# Mutating a nanobody against a zinc-ribbon protein

The target is a zinc-ribbon 15 domain-containing protein from Alphaproteobacteria. Its site combines short strands and cysteine-bearing loops with neighboring helical and loop residues.

Target sequence: MVANFNRLDDLRLASMNVKAECGNCGHVGIVDGPKLWRWFAIHRWDATMTKVADHMRCSVCRRHPTMLTPTETSPSMDFGPCSEAEWKAVVARLRR

Starting nanobody (VHH): EVQLLESGGGEVQPGGSLRLSCAASGFTFSSSIMSWYRQAPGKQREWVSTISSGGSTYYAESVKGRFTISRDNAKNTLYLQMSSLRAEDTAVYYCAKIHIDFIDEPLDEDLYNYWGQGTLVTVKP

In silico complex, binder last:
Amino acid sequence: MVANFNRLDDLRLASMNVKAECGNCGHVGIVDGPKLWRWFAIHRWDATMTKVADHMRCSVCRRHPTMLTPTETSPSMDFGPCSEAEWKAVVARLRR
Amino acid sequence: EVQLLESGGGEVQPGGSLRLSCAASGFTFSSSIMSWYRQAPGKQREWVSTISSGGSTYYAESVKGRFTISRDNAKNTLYLQMSSLRAEDTAVYYCAKIHIDFIDEPLDEDLYNYWGQGTLVTVKP
Repeated sequence: MVANFNRLDDLRLASMNVKAECGNCGHVGIVDGPKLWRWFAIHRWDATMTKVADHMRCSVCRRHPTMLTPTETSPSMDFGPCSEAEWKAVVARLRR
Repeated sequence: EVQLLESGGGEVQPGGSLRLSCAASGFTFSSSIMSWYRQAPGKQREWVSTISSGGSTYYAESVKGRFTISRDNAKNTLYLQMSSLRAEDTAVYYCAKIHIDFIDEPLDEDLYNYWGQGTLVTVKP
């Protein structure tokens, strides 16, 4: 089944999250889609869905996730930067 | 506020054993992904082991078969049982709460990971 979302930008516009699945260890997490989009944007990474897994690693076994699926399910844990100040600090470090 | 406090480090002879503990507070421990990292003098911090919220465990190749990660959700405590210790295991060991699931560089800056202060393990010749 082909998803209707080709980029993280599409998920952000639709307020969709990302179900990430690790085929090696079976870990599943729901990642905040808009924050993941912003993470990619501040890193200047390619946000095409076929490239997104290349910049992700399973929090348990450290391998790349094998499946990324759009979902309306709420994120399973908080996404790191939780304030504009924290986001600005990340950007400042990346631009040094 | 997230707090992590490591203990149990010390000096041991080669082949010895130590058990590290990490007391956690300020978050829902039972739903968290927890890890141990270590940093030897002059080296980058390296991943040692991770335990999922469901109790699945994973290890760096260098410690497989010698180290065991575990958790006690009732006590909000993470453990690392270290056995068959070698000189190359000498490092400061850090307890870590993963706060960005599936993100490759949680260690880039301390703003993304919650770390304890560390506990020193020294394996003497």

Numbering is sequential along each chain and follows no antibody scheme. At the start, the binder's CDR3 lies against target strand residues such as H27, M56 and R57 and reaches W39 and F79, while CDR1 and CDR2 meet the target loop around V60.

All structures and outcomes here are computed rather than measured, with each effect judged by comparing predicted interfaces. Each step mutates the working design, the highest-ranked sequence so far.

## D101S/F102S

What happens when two adjacent CDR3 residues become serine?

The variant ranks lower than the start. Binder D101 hydrogen-bonds to target H27 and S59, while binder F102 fills a pocket lined by target A20, C22, M56, C58 and P65. Serines probably cannot replace that charge and bulk, but the variant has no reliable pose, and the two effects cannot be separated.

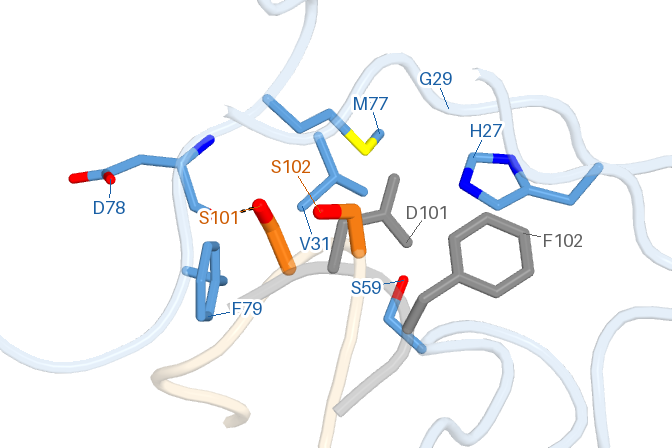
D101S/F102S, with old side chains in gray, new ones in orange, and target residues including H27, V31 and S59 in blue. Dashes in these pictures mark polar contacts in a single prediction; the text counts only contacts that most of the models share.

## F102Y/I103W/L111D

How does CDR3 fare with larger aromatics and an added acid?

It underperforms in silico. Binder I103 originally rests against target W39 and F79, whereas binder L111 has no stable partner. Tryptophan, or the hydroxyl added at position 102, might crowd the interface, though the modelled placement is too uncertain to tell.

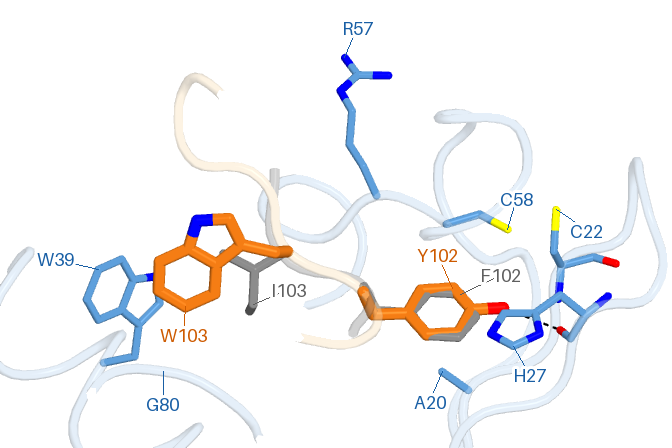
F102Y/I103W near target C22, H27, W39 and R57.

## I33Q/Y58M

What follows from glutamine in CDR1 and methionine in CDR2?

This pair ranks far lower. Binder I33 lies against target S59, V60 and M77, and binder Y58 covers target C25, V60 and C61. A polar amide and a flexible chain may cover this largely nonpolar patch less well, although their contacts cannot be assigned.

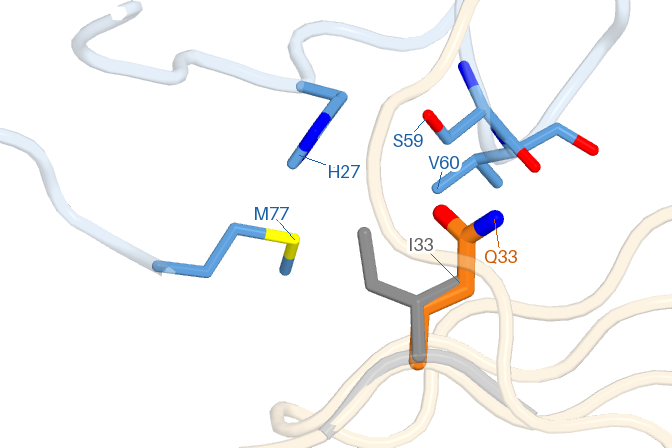
I33Q laid onto the earlier pose, beside target S59, V60 and M77.

## T50N/Y58V/F102M

How do two CDR2 mutations combine with methionine in CDR3?

Together they underperform by a wide margin in silico. Binder T50 and Y58 both touch target V60 in the working design, so this step alters that patch while also taking the ring out of the pocket. No dependable pose emerges to show which change matters most.

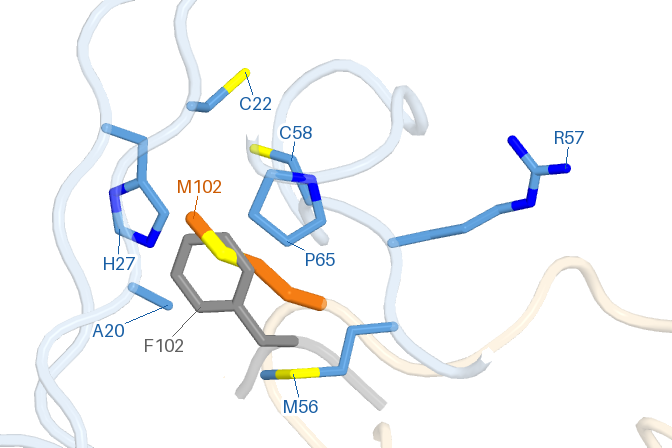
F102M among target A20, C22, M56 and P65.

## F102R

Can arginine stand in for the CDR3 phenylalanine?

F102R ranks far lower. Phenylalanine offers a flat, nonpolar face to the pocket around target A20, M56 and P65. Arginine is not placed with confidence, but burying its charge among those residues would probably be costly.

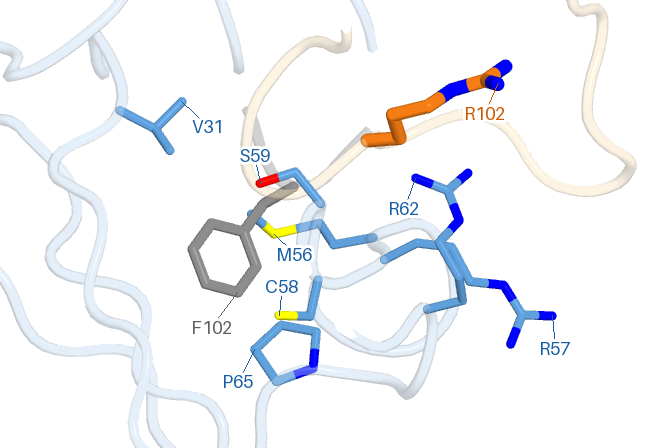
F102R near target M56, R57, R62 and P65.

## F102T

What about a small, uncharged residue at the same position?

Threonine also underperforms heavily in silico, leaving the binder's placement unresolved. Its short, branched side chain presumably cannot span the pocket from target H27 to P65 as the ring does. Read alongside arginine, it suggests that both shape and nonpolar character matter here.

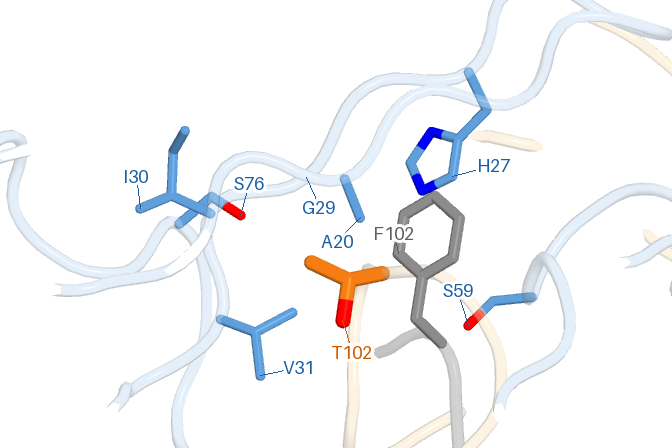
F102T laid onto the earlier pose, with target A20, H27, G29 and V31.

## D101G

What is the effect of removing this CDR3 side chain?

The design ranks far lower. Glycine lacks the carboxylate that bonds to target H27 and S59, and offers little surface to target M77. It may also loosen the backbone beside binder F102, though no trustworthy pose confirms this.

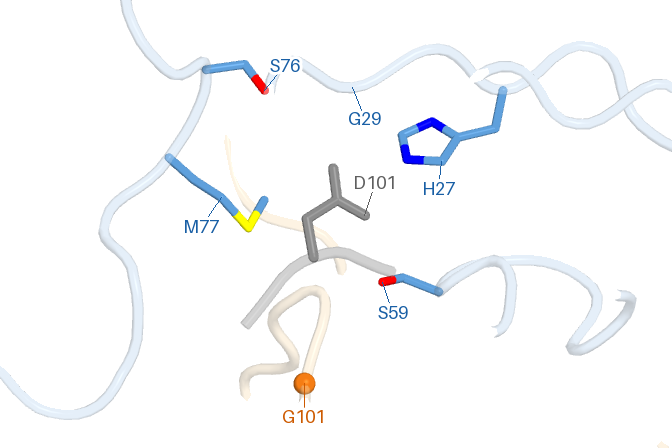
D101G laid onto the earlier pose, near target H27, S59 and M77.

## D101N

Does an amide serve in place of the acid?

Asparagine underperforms sharply in silico, again without a settled pose. It keeps aspartate's size but loses the charge and swaps a hydrogen-bond acceptor for a donor, so the carboxylate itself seems to suit target H27 and S59. The contacts do not explain why D101S/F102S suffers less than this subtler mutation.

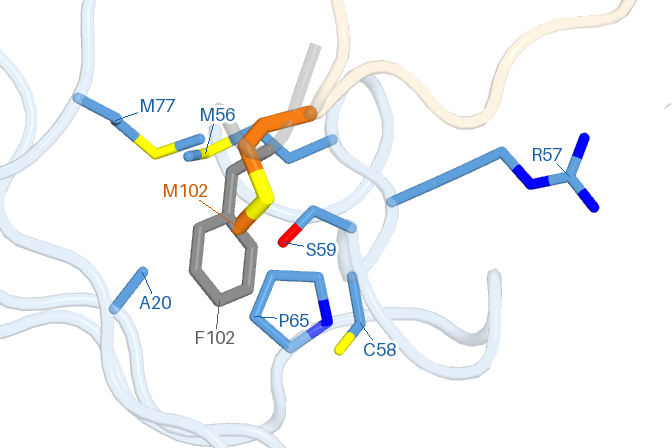
F102M near target A20, M56, C58 and P65.## H99F/F102M

In the step that comes just before D101N, what happens when CDR3 gains phenylalanine at one position and loses it at another?

The combination ranks far lower. Binder H99 originally touches only target G80, and neither new side chain can be located reliably. Methionine may again be a poor substitute for the pocket's ring, but it is never tested alone.

That leaves the starting sequence as the working design against which D101N is compared, and it remains so afterward.

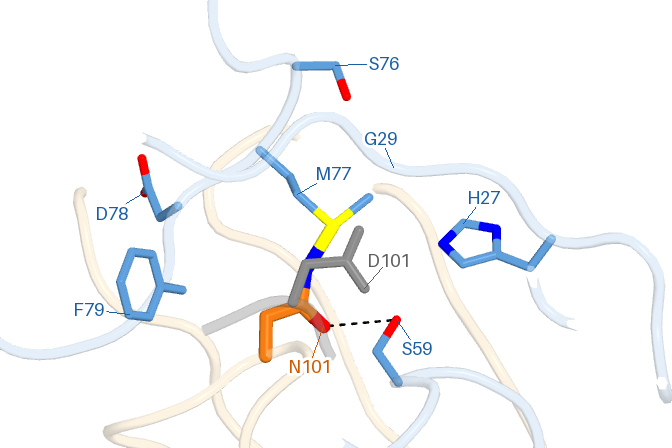
D101N beside target H27, S59 and M77.

## D104I/Y112R

What comes of trading a CDR3 acid for isoleucine and a tyrosine for arginine?

The pair outperforms the start by a wide margin in silico and becomes the working design. Binder D104 gives up salt bridges to target R57 and R62, and in a shifted pose binder I104 nestles against target L36, M56 and F79. Binder R112 lies against target F79 and bonds to the G80 backbone, where tyrosine had no lasting contact.

Elsewhere, binder Y37 gains a hydrogen bond to target R62 and the binder's I100 backbone gains one to target S59, while binder H99 and I100 leave target G80. Covering the hydrophobic patch plausibly outweighs the lost salt bridges, but neither mutation can be credited alone.

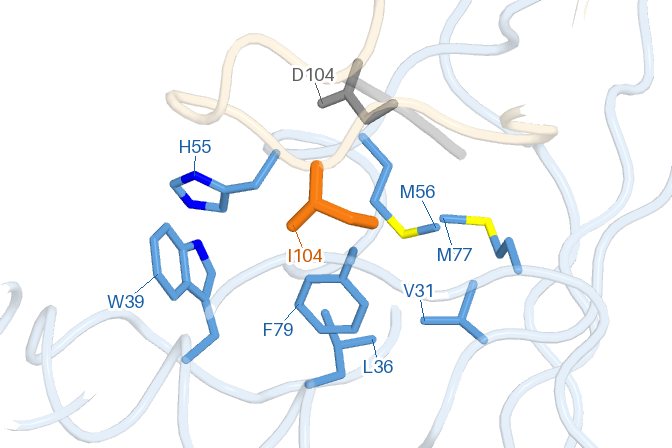
D104I, with the old binder laid onto the new pose, near target L36, W39, M56 and F79.

## H99V

How does valine compare with histidine near the base of CDR3?

Valine ranks higher and is carried forward. In the shifted pose binder H99 has no consistent partner, whereas V99 meets target M77. This nonpolar pairing probably makes up for the loss of a hydrogen bond between binder D101 and target S76.

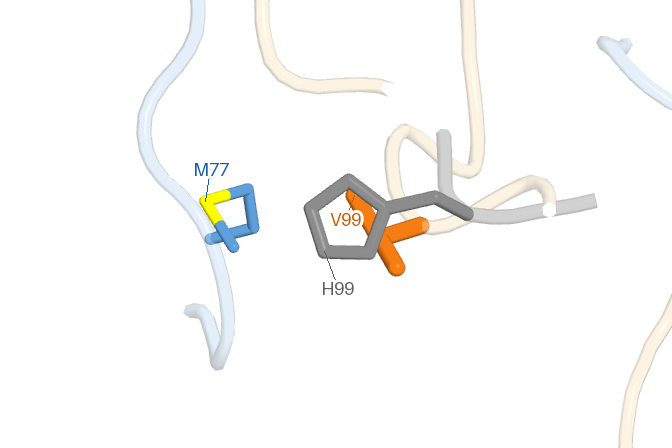
H99V beside target M77.

## I100K/I104F/E105D

What do a lysine, an aromatic ring and a shorter acid do to CDR3?

The variant ranks far lower. Binder K100 keeps its backbone bond to target S59 but moves from M77 to F79, and binder F104 still occupies the hydrophobic patch. Binder D105 loses glutamate's backbone bonds to target W39 and H55 and pairs with target R93 instead of R57. Binder V99 also leaves target M77. A less well-seated loop is a plausible cause.

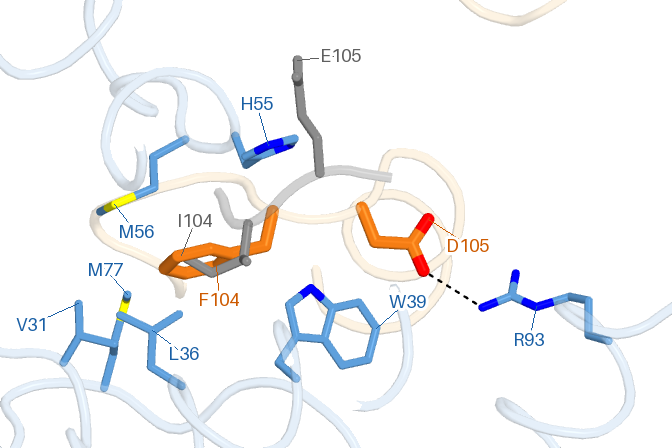
I104F/E105D near target L36, W39, H55 and R93.

## Y58I/I100R/F102Y

How does a smaller CDR2 residue fare alongside more polar groups in CDR3?

This set underperforms greatly in silico. Binder Y102 adds hydrogen bonds to the target backbone at C22 and H27, and binder R100 adds one at target D78. However, binder I58 no longer reaches target C25, and binder V99 and L107 lose target M77 and F79, respectively. The new bonds apparently do not repay the lost packing and the cost of burying polar groups.

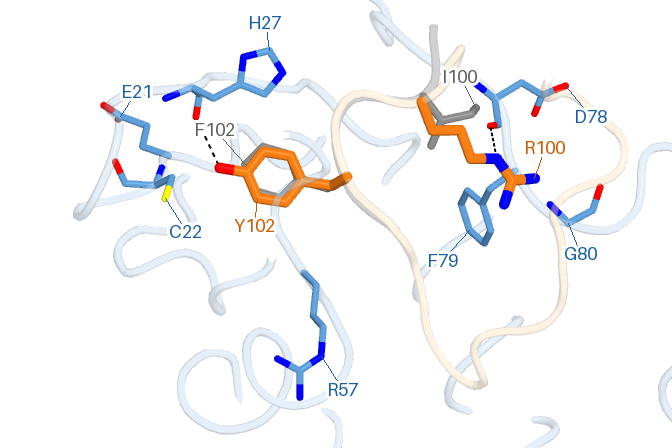
I100R/F102Y with target C22, H27, D78 and F79.

## S52T/I103T/P106G

What results from two threonines and a glycine across CDR2 and CDR3?

The trio outperforms the working design in silico and replaces it. Binder T103 keeps the backbone pairing with target R57 and adds a hydrogen bond to target R62. Binder T52 only grazes target V60, and binder G106 brushes target W39, giving up proline's contacts with target H43 and W45.

Binder E105 trades its salt bridge with target R57 for contact with W45 and a hydrogen bond to H55. Binder W47 gains target C61, while binder Y37 loses target R62. Glycine may let the loop resettle, but no mutation is isolated.

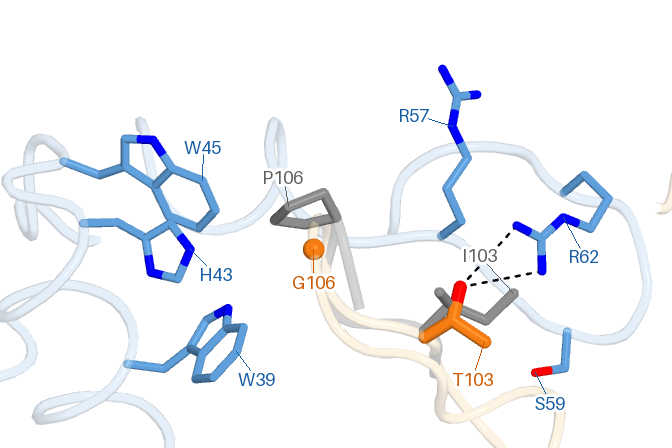
I103T/P106G near target W39, W45, R57 and R62.

## E109G

Does this CDR3 glutamate matter?

The variant ranks about level, so the working design stays. Binder E109 only skims target G80 and glycine makes no regular contact, which fits a peripheral position.

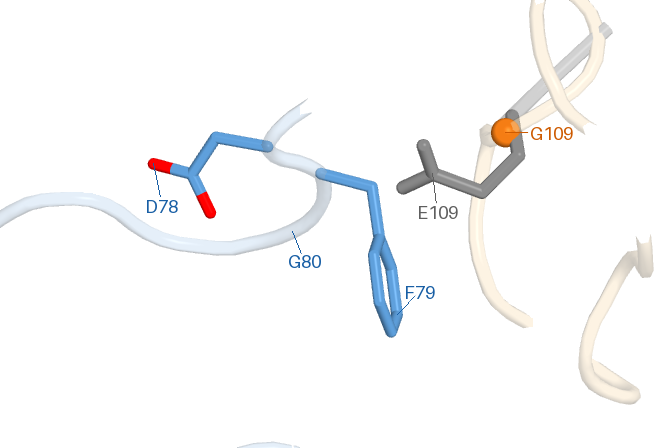
E109G near target D78, F79 and G80.

## I33Y

What does an aromatic residue do in CDR1?

Tyrosine ranks lower and is not kept. It retains the contact with target V60 and reaches H27, while binder T103 gains a bond to the target's R57 backbone. These contacts do not explain the decline.

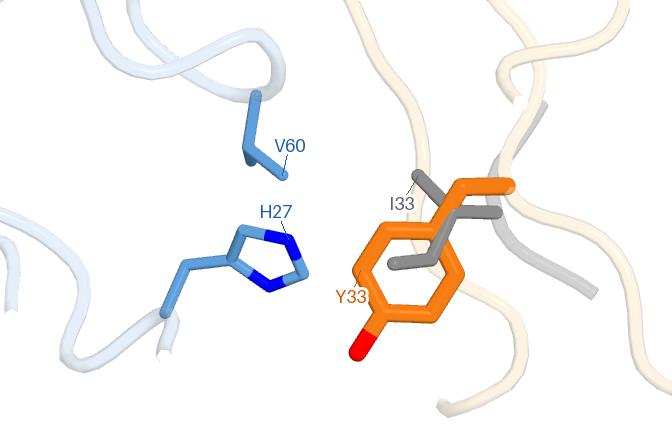
I33Y beside target H27 and V60.

## What the target wants from a binder

The best design carries S52T/H99V/I103T/D104I/P106G/Y112R. It ranks far higher than the start, and its interface is predicted with confidence.

Its sequence: EVQLLESGGGEVQPGGSLRLSCAASGFTFSSSIMSWYRQAPGKQREWVSTITSGGSTYYAESVKGRFTISRDNAKNTLYLQMSSLRAEDTAVYYCAKIVIDFTIEGLDEDLRNYWGQGTLVTVKP

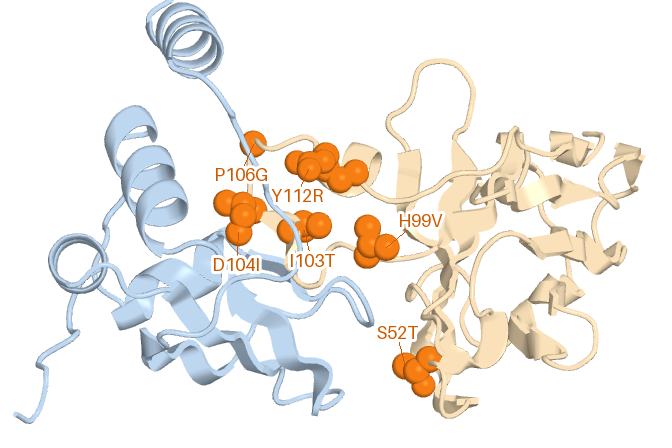
The whole final complex, with the target pale blue, the binder pale orange and side chains that differ from the start as orange spheres.

The predictions favor a CDR3 anchored by D101 against target H27 and by F102 in the pocket around target A20, M56 and P65, with backbone bonds to target H55, R57 and S59. Around that core they favor aliphatic side chains: binder V99 on target M77 and binder I104 on target L36 and M56. Binder T103, E105 and R112 supply hydrogen bonds to target R62, H55 and the D78 backbone, respectively, though these three positions and 104 are varied only in combinations. Binder I33, T50 and Y58 cover target V60.

The predictions argue against removing the carboxylate at binder position 101, replacing phenylalanine at 102 or putting tyrosine at 33, and every combination that replaces Y58 ranks far lower. Added hydrogen bonds are no assurance of a higher rank when nonpolar packing is lost along the way.